The starting design is a 74-residue minibinder that lays the face of a beta sheet across the helices of its target, the plasmid stabilization system protein ParE. Every structure and verdict here comes from a computed prediction of the interface, and none from a measurement.

The target's sequence: MTSIVYSSAALEDSERLVDFLLEQSSEWAVATFDIIDHGISLLALHPNIGHPISGTELKELVISRGRSGYIALYEFDPLTDQVLILAIRHQRELE

The starting binder's sequence: QPLIFDDEGKLDPELPLDKDFILEIYAAKSSNHVLFSVRRVGEEKPVARGSILRDPEDVTLEDVAAAAKAKLAQ

Co-folded model of the target and the binder:
Amino acid sequence: MTSIVYSSAALEDSERLVDFLLEQSSEWAVATFDIIDHGISLLALHPNIGHPISGTELKELVISRGRSGYIALYEFDPLTDQVLILAIRHQRELE
Amino acid sequence: QPLIFDDEGKLDPELPLDKDFILEIYAAKSSNHVLFSVRRVGEEKPVARGSILRDPEDVTLEDVAAAAKAKLAQ
Repeated sequence: MTSIVYSSAALEDSERLVDFLLEQSSEWAVATFDIIDHGISLLALHPNIGHPISGTELKELVISRGRSGYIALYEFDPLTDQVLILAIRHQRELE
Repeated sequence: QPLIFDDEGKLDPELPLDKDFILEIYAAKSSNHVLFSVRRVGEEKPVARGSILRDPEDVTLEDVAAAAKAKLAQ
């Protein structure tokens, strides 16, 4: 089964998102991370479903929650069978 | 001992971190992020917030308390 690892940058992104969401609503924070974690977990079965970023080895997984969207930037190394999560961003941060 | 969360993903009951602070812990059932916030006793607004990237079934209260204290020290 493909392993999923978070980079230090992705961990920092998660902390910023946790801080922002918990300040607004604990219920919203829980629901949002349920959706984000579920979306990322799909990469263990389907590591190539993300959208390729032209000119790089990176992919973007779009994770939607109602009107809000999140992007997980990642790469998949088939030799090590590993997905490395590089960033987790709210969709507006990437406009 | 495993943490027990209600239907909304909140640990029930709230836990004293020490005499001055309350620790609140949250996780969705299938999530691998355990979320927490810290507030002063008698106040509703958190003074610190954070998370642990781990299956909630593998997280102890001691783990969250340590992470919460680290956040307060920042």

In the middle of the sheet, the binder's Leu35 rests against Val18, Ala29 and Val30 of the target, while its His33 lies against the target's Phe33 and hydrogen-bonds to Asp37. On the preceding strand, Tyr26 covers the target's Leu22, Ser26 and Val30, and Ala28 sits by its Asp34. The binder loop joining these strands faces acidic residues, with Ser30 hydrogen-bonding to the target's Asp34, and Ser31 and the backbone of Asn32 to its Asp37.

On the binder's fourth strand, Arg49 forms a salt bridge with the target's Asp19, Ser51 hydrogen-bonds to its Glu15, and Leu53 touches its Tyr6. Lys71, on the binder's helix, also pairs with that glutamate. Each candidate below is made from the best design so far, called the parent, and is judged against it.

The first candidate has threonine in place of Ser30, and the predicted verdict is neutral for binding. Threonine keeps the hydroxyl group and adds a methyl, and it hydrogen-bonds to the target's Asp34 just as serine does. The methyl seems to be tolerated without contributing anything, so the starting design remains the parent.

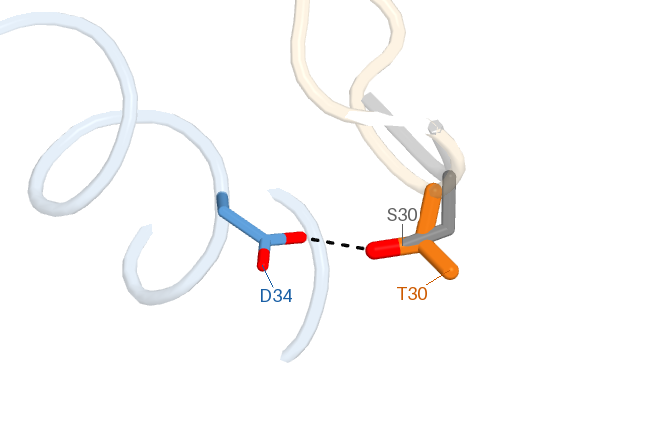
Threonine in place of Ser30 beside the target's Asp34, with the old side chain in gray, the new one in orange and the target in blue. The close-ups each come from a single predicted structure, whose polar contacts are dashed; the text counts only contacts that most of the models share.

With phenylalanine in place of Ser51, the modelled complex seems more tightly bound. The serine hydrogen-bonds to the target's Glu15 and touches Val18. The ring gives up that bond and spreads across Leu11, Ser14, Glu15 and Val18 on the target's helix. Elsewhere, the binder's His33 picks up the target's Tyr6, and Leu35 picks up the target's Leu22 and Phe33, although Arg49 loses a hydrogen bond to the backbone of the target's Asp19.

A reasonable inference is that covering this partly nonpolar patch is worth more than a polar bond that water could also supply. This candidate becomes the parent.

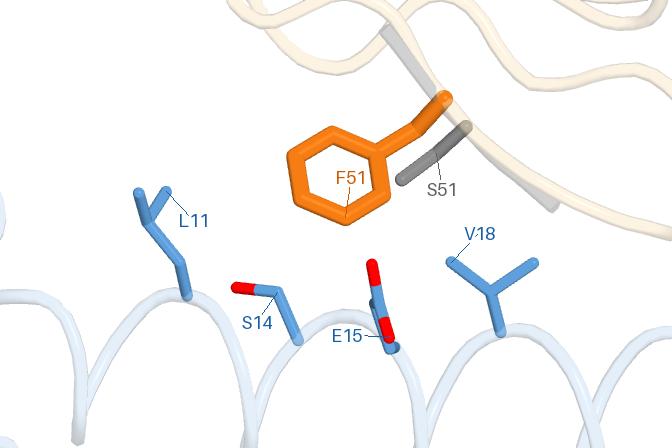
Phenylalanine in place of Ser51, with the target's Leu11, Ser14, Glu15 and Val18.

For arginine in place of Ala28 together with tyrosine in place of Arg49, the computed interface is likely far worse than the parent's. In the parent, Ala28 sits against the target's Asp34, and Arg49 lies along its Leu22 and Glu23. The prediction cannot place the mutant on the target reliably, so there are no new contacts to read. Crowding by a long arginine is plausible, but either mutation could be responsible, and both are dropped.

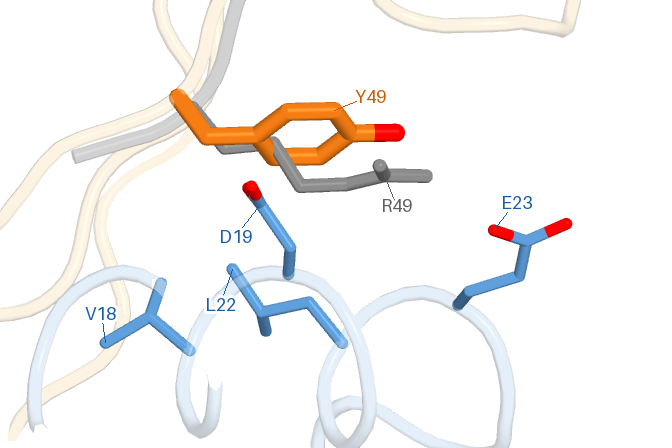
Tyrosine in place of Arg49, laid onto the parent's pose near the target's Val18, Asp19, Leu22 and Glu23.

Serine in place of Ala28 is predicted to weaken binding to the target greatly. The mutation only adds a hydroxyl to the methyl group that meets the target's Asp34, yet no trustworthy bound arrangement emerges. Perhaps this spot has little room for a polar group or the water around it, though without a reliable structure that remains a guess. The alanine stays.

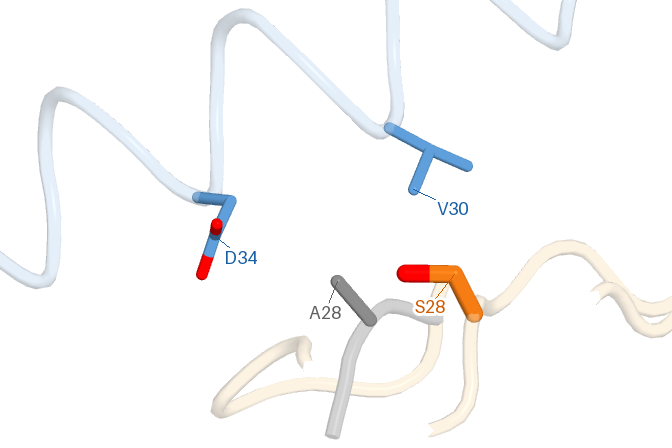
Serine in place of Ala28, with the target's Val30 and Asp34.

According to the prediction, aspartate in place of Arg49 plus leucine in place of Phe51 makes the binder far worse at holding the target. The parent uses these positions to cover the target's helix from Leu11 to Glu23, and how the mutant would sit is unclear. Aspartate would bring a negative charge near the target's Asp19 and Glu23, while leucine lacks the ring's broad, flat surface. Either could hurt, and neither is kept.

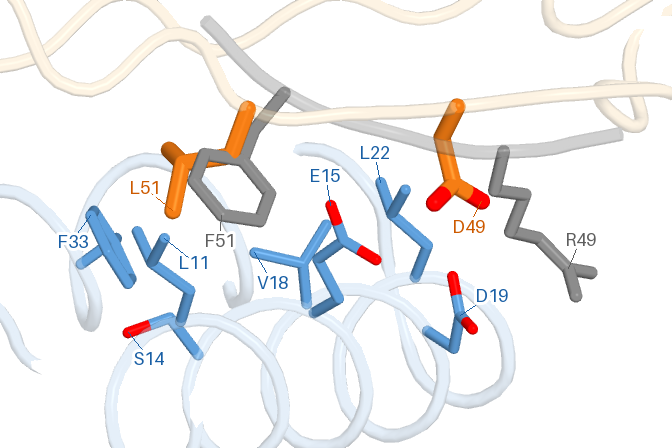
Leucine in place of Phe51 and aspartate in place of Arg49, with the target's Leu11, Ser14, Glu15, Val18, Asp19, Leu22 and Phe33.

Arginine in place of Ser30, combined with leucine in place of Phe51, is flagged by the prediction as a possible large loss of affinity. The mutations remove the hydroxyl that bonds to the target's Asp34 and the ring that lies by its Leu11, and the binder finds no dependable position. Leucine is shared with the previous candidate, which makes it a suspect, but it is not tested alone. The parent is unchanged.

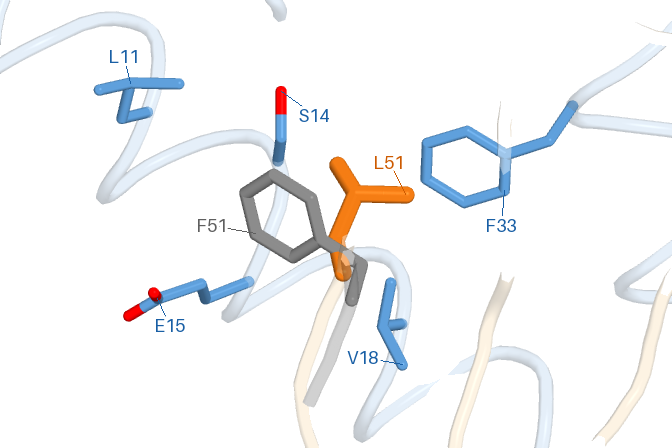
Leucine in place of Phe51, among the target's Leu11, Ser14, Glu15, Val18 and Phe33.

The next candidate has lysine in place of Leu53, and the computed verdict is strongly destabilizing for binding. Lysine still touches the target's Tyr6 and even reaches its Leu11, while the binder's His33 loses a hydrogen bond that it makes to the target's Ser14 in the parent. Reaching more residues need not help: these neighbors are largely hydrophobic, and probably offer a charged amine little in return for the water it sheds. Leu53 is retained.

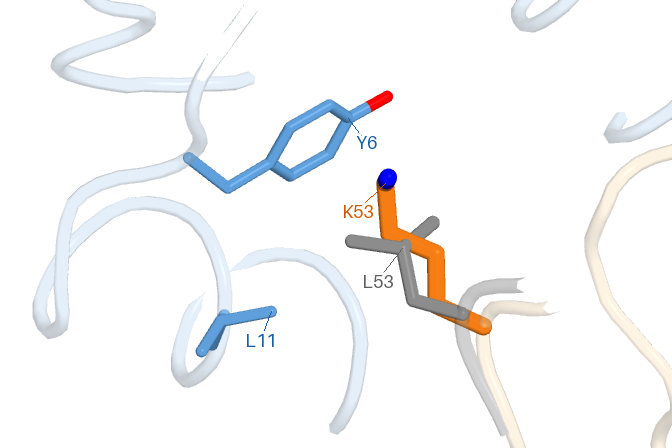
Lysine in place of Leu53, next to the target's Tyr6 and Leu11.

With tryptophan in place of His33 and asparagine in place of Arg49, the predicted complex seems more tightly bound. Histidine contacts the target's Tyr6, Phe33 and Asp37, and hydrogen-bonds to Ser14 and Asp37. Tryptophan lacks those bonds in this model, but its larger ring presses against all of these residues and extends to the target's Ile88. Asparagine keeps the contact with the target's Leu22, lets go of Glu23 and hydrogen-bonds to Asp19.

There are costs, as the binder's Ser31 loses its bond to the target's Asp37, Leu35 leaves the target's Leu22, and Phe51 leaves its Val18. Fuller packing by tryptophan is an attractive explanation for the net gain, but the credit cannot be divided between the mutations. Both join Phe51 in the new parent.

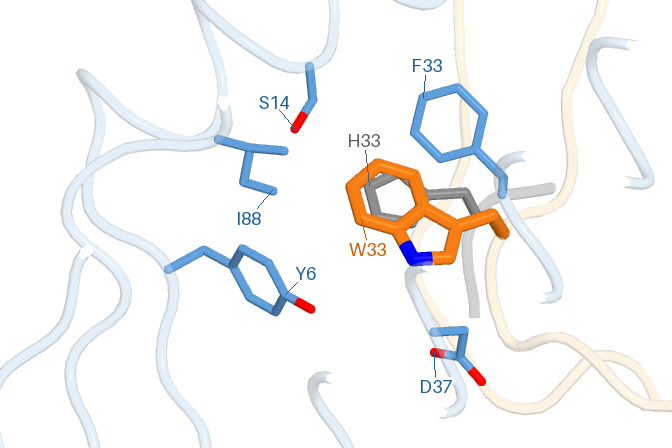
Tryptophan in place of His33, with the target's Tyr6, Ser14, Phe33, Asp37 and Ile88.

For phenylalanine in place of Tyr26 along with threonine in place of Ser30, the modelled interface is likely on a par with the parent's. The ring still lies on the target's Leu22 and Ser26, and threonine preserves the hydrogen bond to its Asp34. This suggests that the tyrosine's hydroxyl does little here. Neither mutation is carried forward.

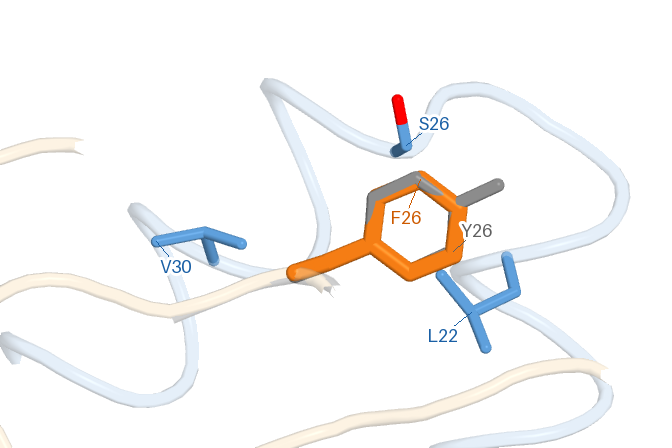
Phenylalanine in place of Tyr26, by the target's Leu22, Ser26 and Val30.

Lysine in place of Val41 is expected to leave binding essentially unchanged. This binder loop position makes no lasting contact with the target as either residue, which probably explains why even a new charge goes unnoticed. The parent keeps its valine.

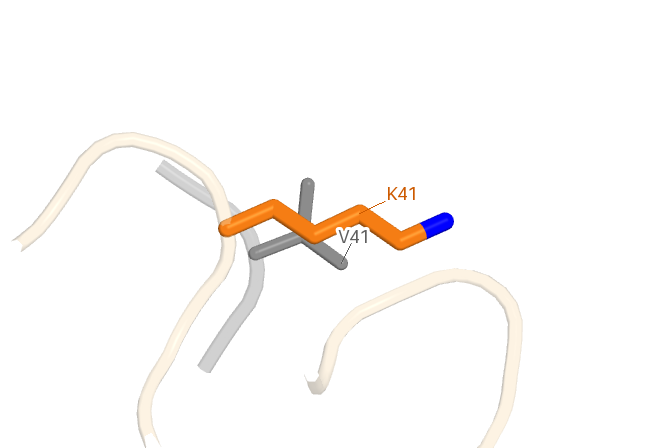
Lysine in place of Val41, with no target residue close enough to be drawn.

According to the prediction, serine in place of Ala28, now tried on the parent containing Trp33, makes the binder much worse at holding the target. This time there is a structure to inspect. Alanine only grazes the target's Val30, and serine only brushes its Asp34, but the adjoining binder loop changes its grip. Ser30 and Ser31 lose their contacts with the target's Asp34, while Asn32 gains a hydrogen bond to its Asp37. Farther off, Phe51 regains the target's Val18.

Ala28 may therefore matter mainly by letting its neighbors sit properly. The mutation is discarded.

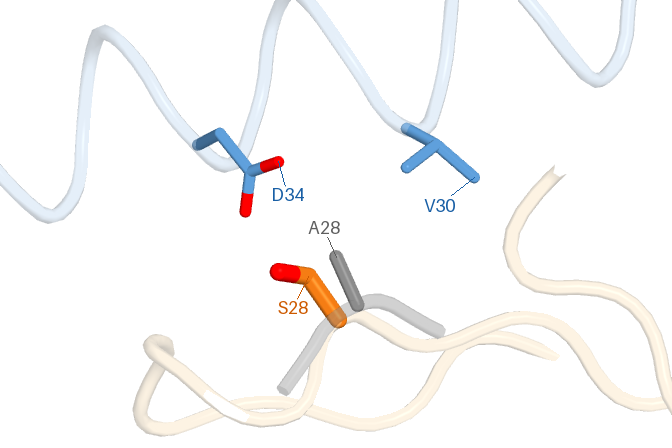
Serine in place of Ala28, near Val30 and Asp34 of the target.

Threonine in place of Ser30, by itself on the current parent, is flagged as possibly making no difference to predicted affinity. The hydrogen bond to the target's Asp34 survives, and a backbone hydrogen bond to its His38 appears. The added bond brings no evident benefit, so serine stays.

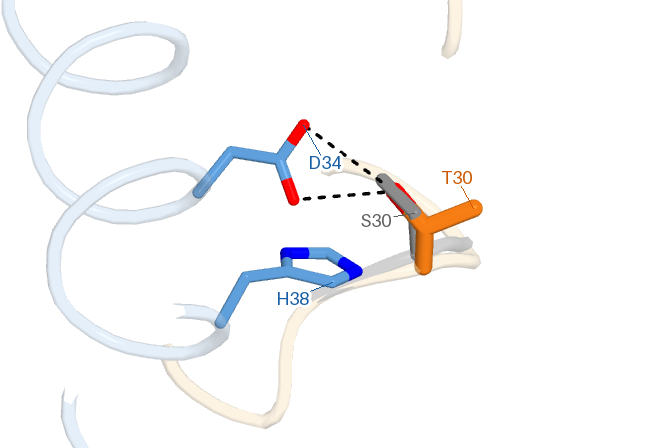
Threonine in place of Ser30, with the target's Asp34 and His38.

Another candidate has tyrosine in place of Trp33, and the predicted verdict is strongly destabilizing for binding. Tyrosine keeps the target's Phe33 and Asp37 but abandons Tyr6, Ser14 and Ile88, instead touching Asp34 and hydrogen-bonding to the target's backbone at Val30 and Asp34. The binder's Ser30 and Ser31 come away from that aspartate, Asn32 bonds to the target's Asp37 and Ser41, and Tyr26 gains the target's Val30.

Because this mutation comes alone, it shows that the model is sensitive to which aromatic residue sits here. Tryptophan's fused rings apparently span a surface that tyrosine does not, and the new hydrogen bonds fail to compensate. Trp33 stays.

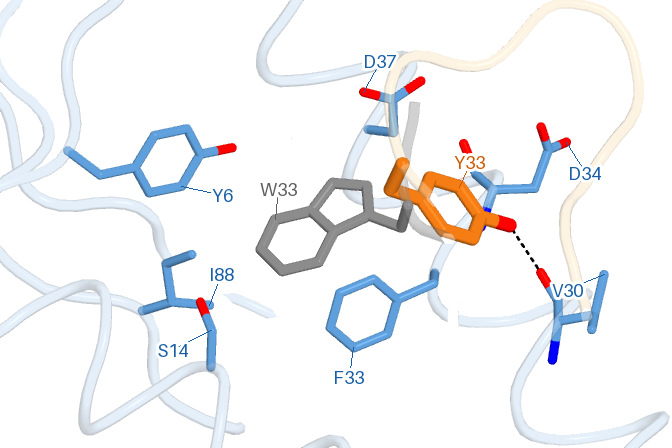
Tyrosine in place of Trp33, with the target's Tyr6, Ser14, Val30, Phe33, Asp34, Asp37 and Ile88.

Lysine in place of Pro13 is predicted to strengthen binding to the target. Neither residue touches the target consistently, so the contacts do not explain the result. The position lies in the binder's first strand, where proline's missing backbone NH and restricted geometry tend to fit poorly, so replacing it might steady the sheet. A positive charge might also suit the acidic target at a distance. This candidate becomes the parent.

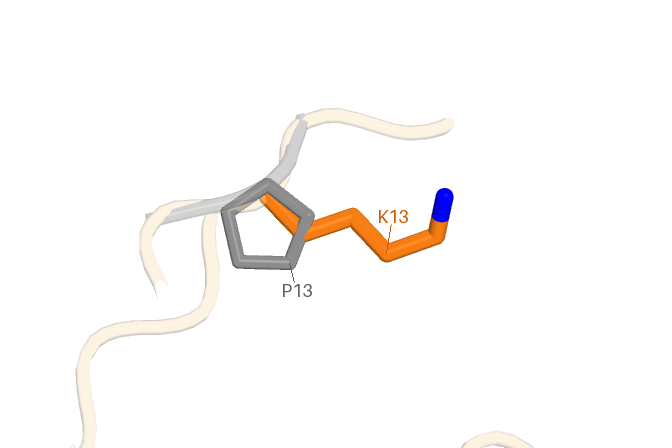
Lysine in place of Pro13, with no target residue near enough to show.

According to the prediction, lysine in place of Ala28 with histidine in place of Asn32 leaves the binder far less able to hold the target. Locally, the contacts look appealing. Where alanine skims the target's Val30 and Asp34, lysine lies against both and forms a salt bridge to the aspartate. Histidine keeps asparagine's contacts with the target's Asp37 and adds hydrogen bonds to it and to Ser41, and the binder's Tyr26 reaches the target's Val30.

However, the binder's Ser30 and Ser31 lose the target's Asp34, and Trp33 loses a hydrogen bond to its Asp37 that is present in this parent. The new interactions seem to displace more useful ones, though the blame cannot be assigned to one mutation. Both are dropped.

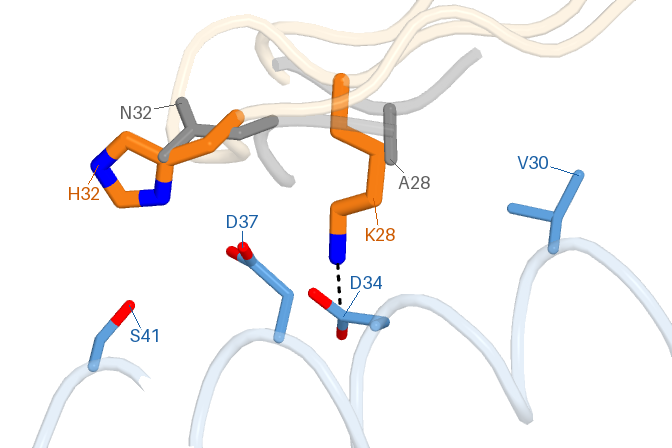
Histidine in place of Asn32 and lysine in place of Ala28, with the target's Val30, Asp34, Asp37 and Ser41.

Aspartate in place of Ser30 draws a flag for a possible large drop in computed affinity. Serine hydrogen-bonds to the target's Asp34, whereas aspartate makes only glancing contact with its Asp37, and repulsion between carboxylates is the likely reason. The binder's Ser31 also leaves the target's Asp34, and Trp33 loses both its bond to the target's Asp37 and its contact with Ile88. New contacts from Tyr26 to the target's Val30, and from Asn32 to its Asp37 and Ser41, do not rescue the candidate. The parent stands.

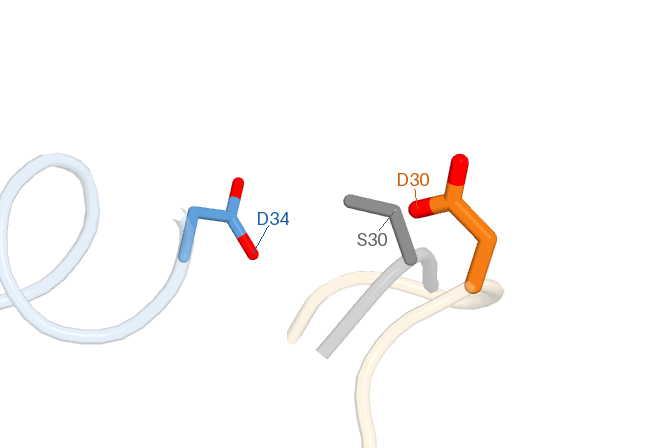
Aspartate in place of Ser30, beside the target's Asp34.

For asparagine in place of Tyr26 with histidine in place of Ser30, the predicted interface is likely worse than the parent's. Asparagine touches the target's Val30 but leaves Leu22 and Ser26, where the ring lies in the parent. Histidine only brushes the target's Asp34 and Asp37, without serine's hydrogen bond. The binder's Trp33 also loses its bond to the target's Asp37, and Leu35 parts from the target's Phe33. Lost packing and lost hydrogen bonds could both contribute, and neither mutation is kept.

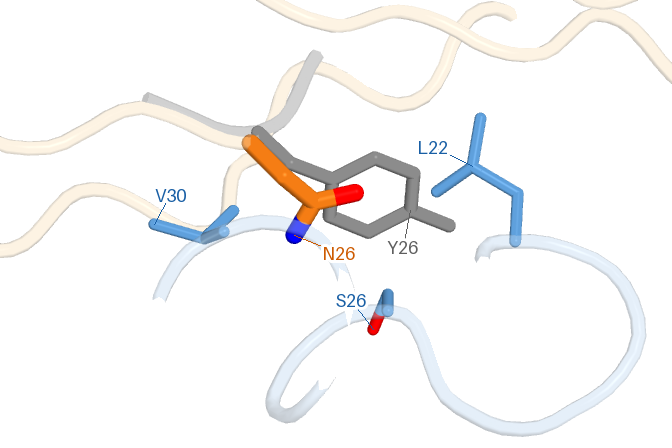
Asparagine in place of Tyr26, with the target's Leu22, Ser26 and Val30.

Histidine in place of Ser30, paired with tyrosine in place of Leu53, is flagged as a possible large loss in modelled affinity. Tyrosine meets the target's Tyr6 as leucine does, but histidine loses the bond to its Asp34 and finds no regular partner. The binder's Trp33 shifts from the target's Tyr6 and Ser14 toward Val30, which the binder's Tyr26 now touches too. In the loop, Ser31 leaves the target's Asp34 and Asn32 gains a bond to its Asp37. A loosened loop or crowding by the new ring could each displace the tryptophan. The parent is retained.

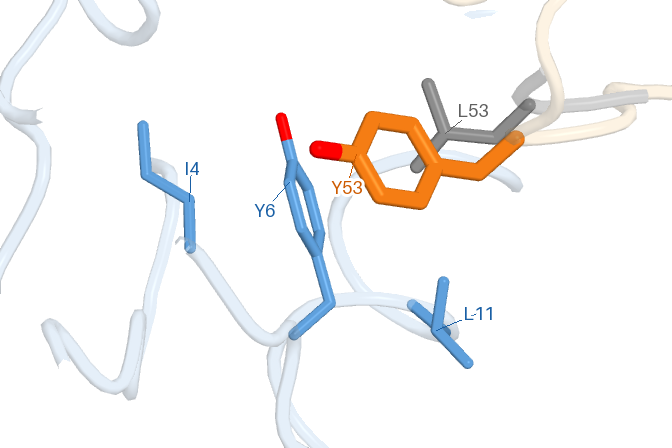
Tyrosine in place of Leu53, near the target's Ile4, Tyr6 and Leu11.

The best design overall carries lysine in place of Pro13, tryptophan in place of His33, asparagine in place of Arg49 and phenylalanine in place of Ser51. It is predicted to bind far better than the starting design, and its interface is modelled with confidence.

Its sequence: QPLIFDDEGKLDKELPLDKDFILEIYAAKSSNWVLFSVRRVGEEKPVANGFILRDPEDVTLEDVAAAAKAKLAQ

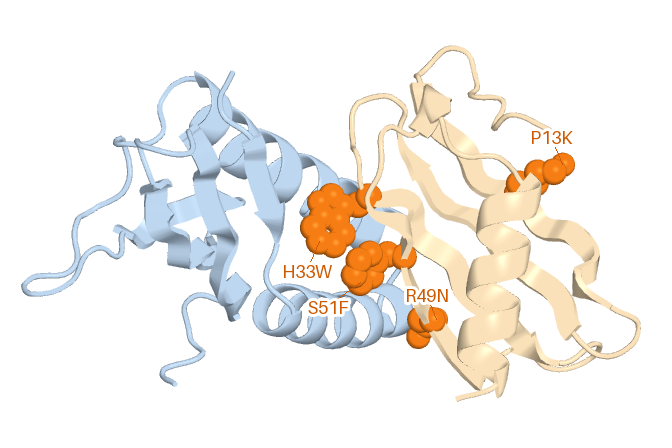
The whole final complex, with the target in pale blue, the binder in pale orange and the side chains that differ from the start as orange spheres.

Against ParE, the predictions favor a sheet with large aromatic side chains at its center. They prefer tryptophan at binder position 33, spanning the target's Tyr6, Ser14, Phe33, Asp37 and Ile88, and phenylalanine at 51, over its Leu11, Ser14 and Glu15. Around these, the best design packs with leucines at 35 and 53 and a ring at 26, where tyrosine and phenylalanine both seem to serve.

At the target's acidic edges, the predictions favor a small hydroxyl side chain, serine or threonine, at binder position 30 for the target's Asp34, with alanine kept at 28. The best design also matches Asn32 to the target's Asp37, Asn49 to its Asp19 and Lys71 to its Glu15, although none of these is tested alone. Away from the interface, lysine is preferred to proline at 13.

The clearest things to avoid in the binder are serine at 28, aspartate at 30, tyrosine at 33 and lysine at 53. Long or bulky side chains at 28 and 30, and leucine at 51, also fare badly, though they appear only alongside other mutations. In these models, an extra hydrogen bond or salt bridge does not make up for disturbing the tryptophan's packing or the loop's hold on the target's Asp34.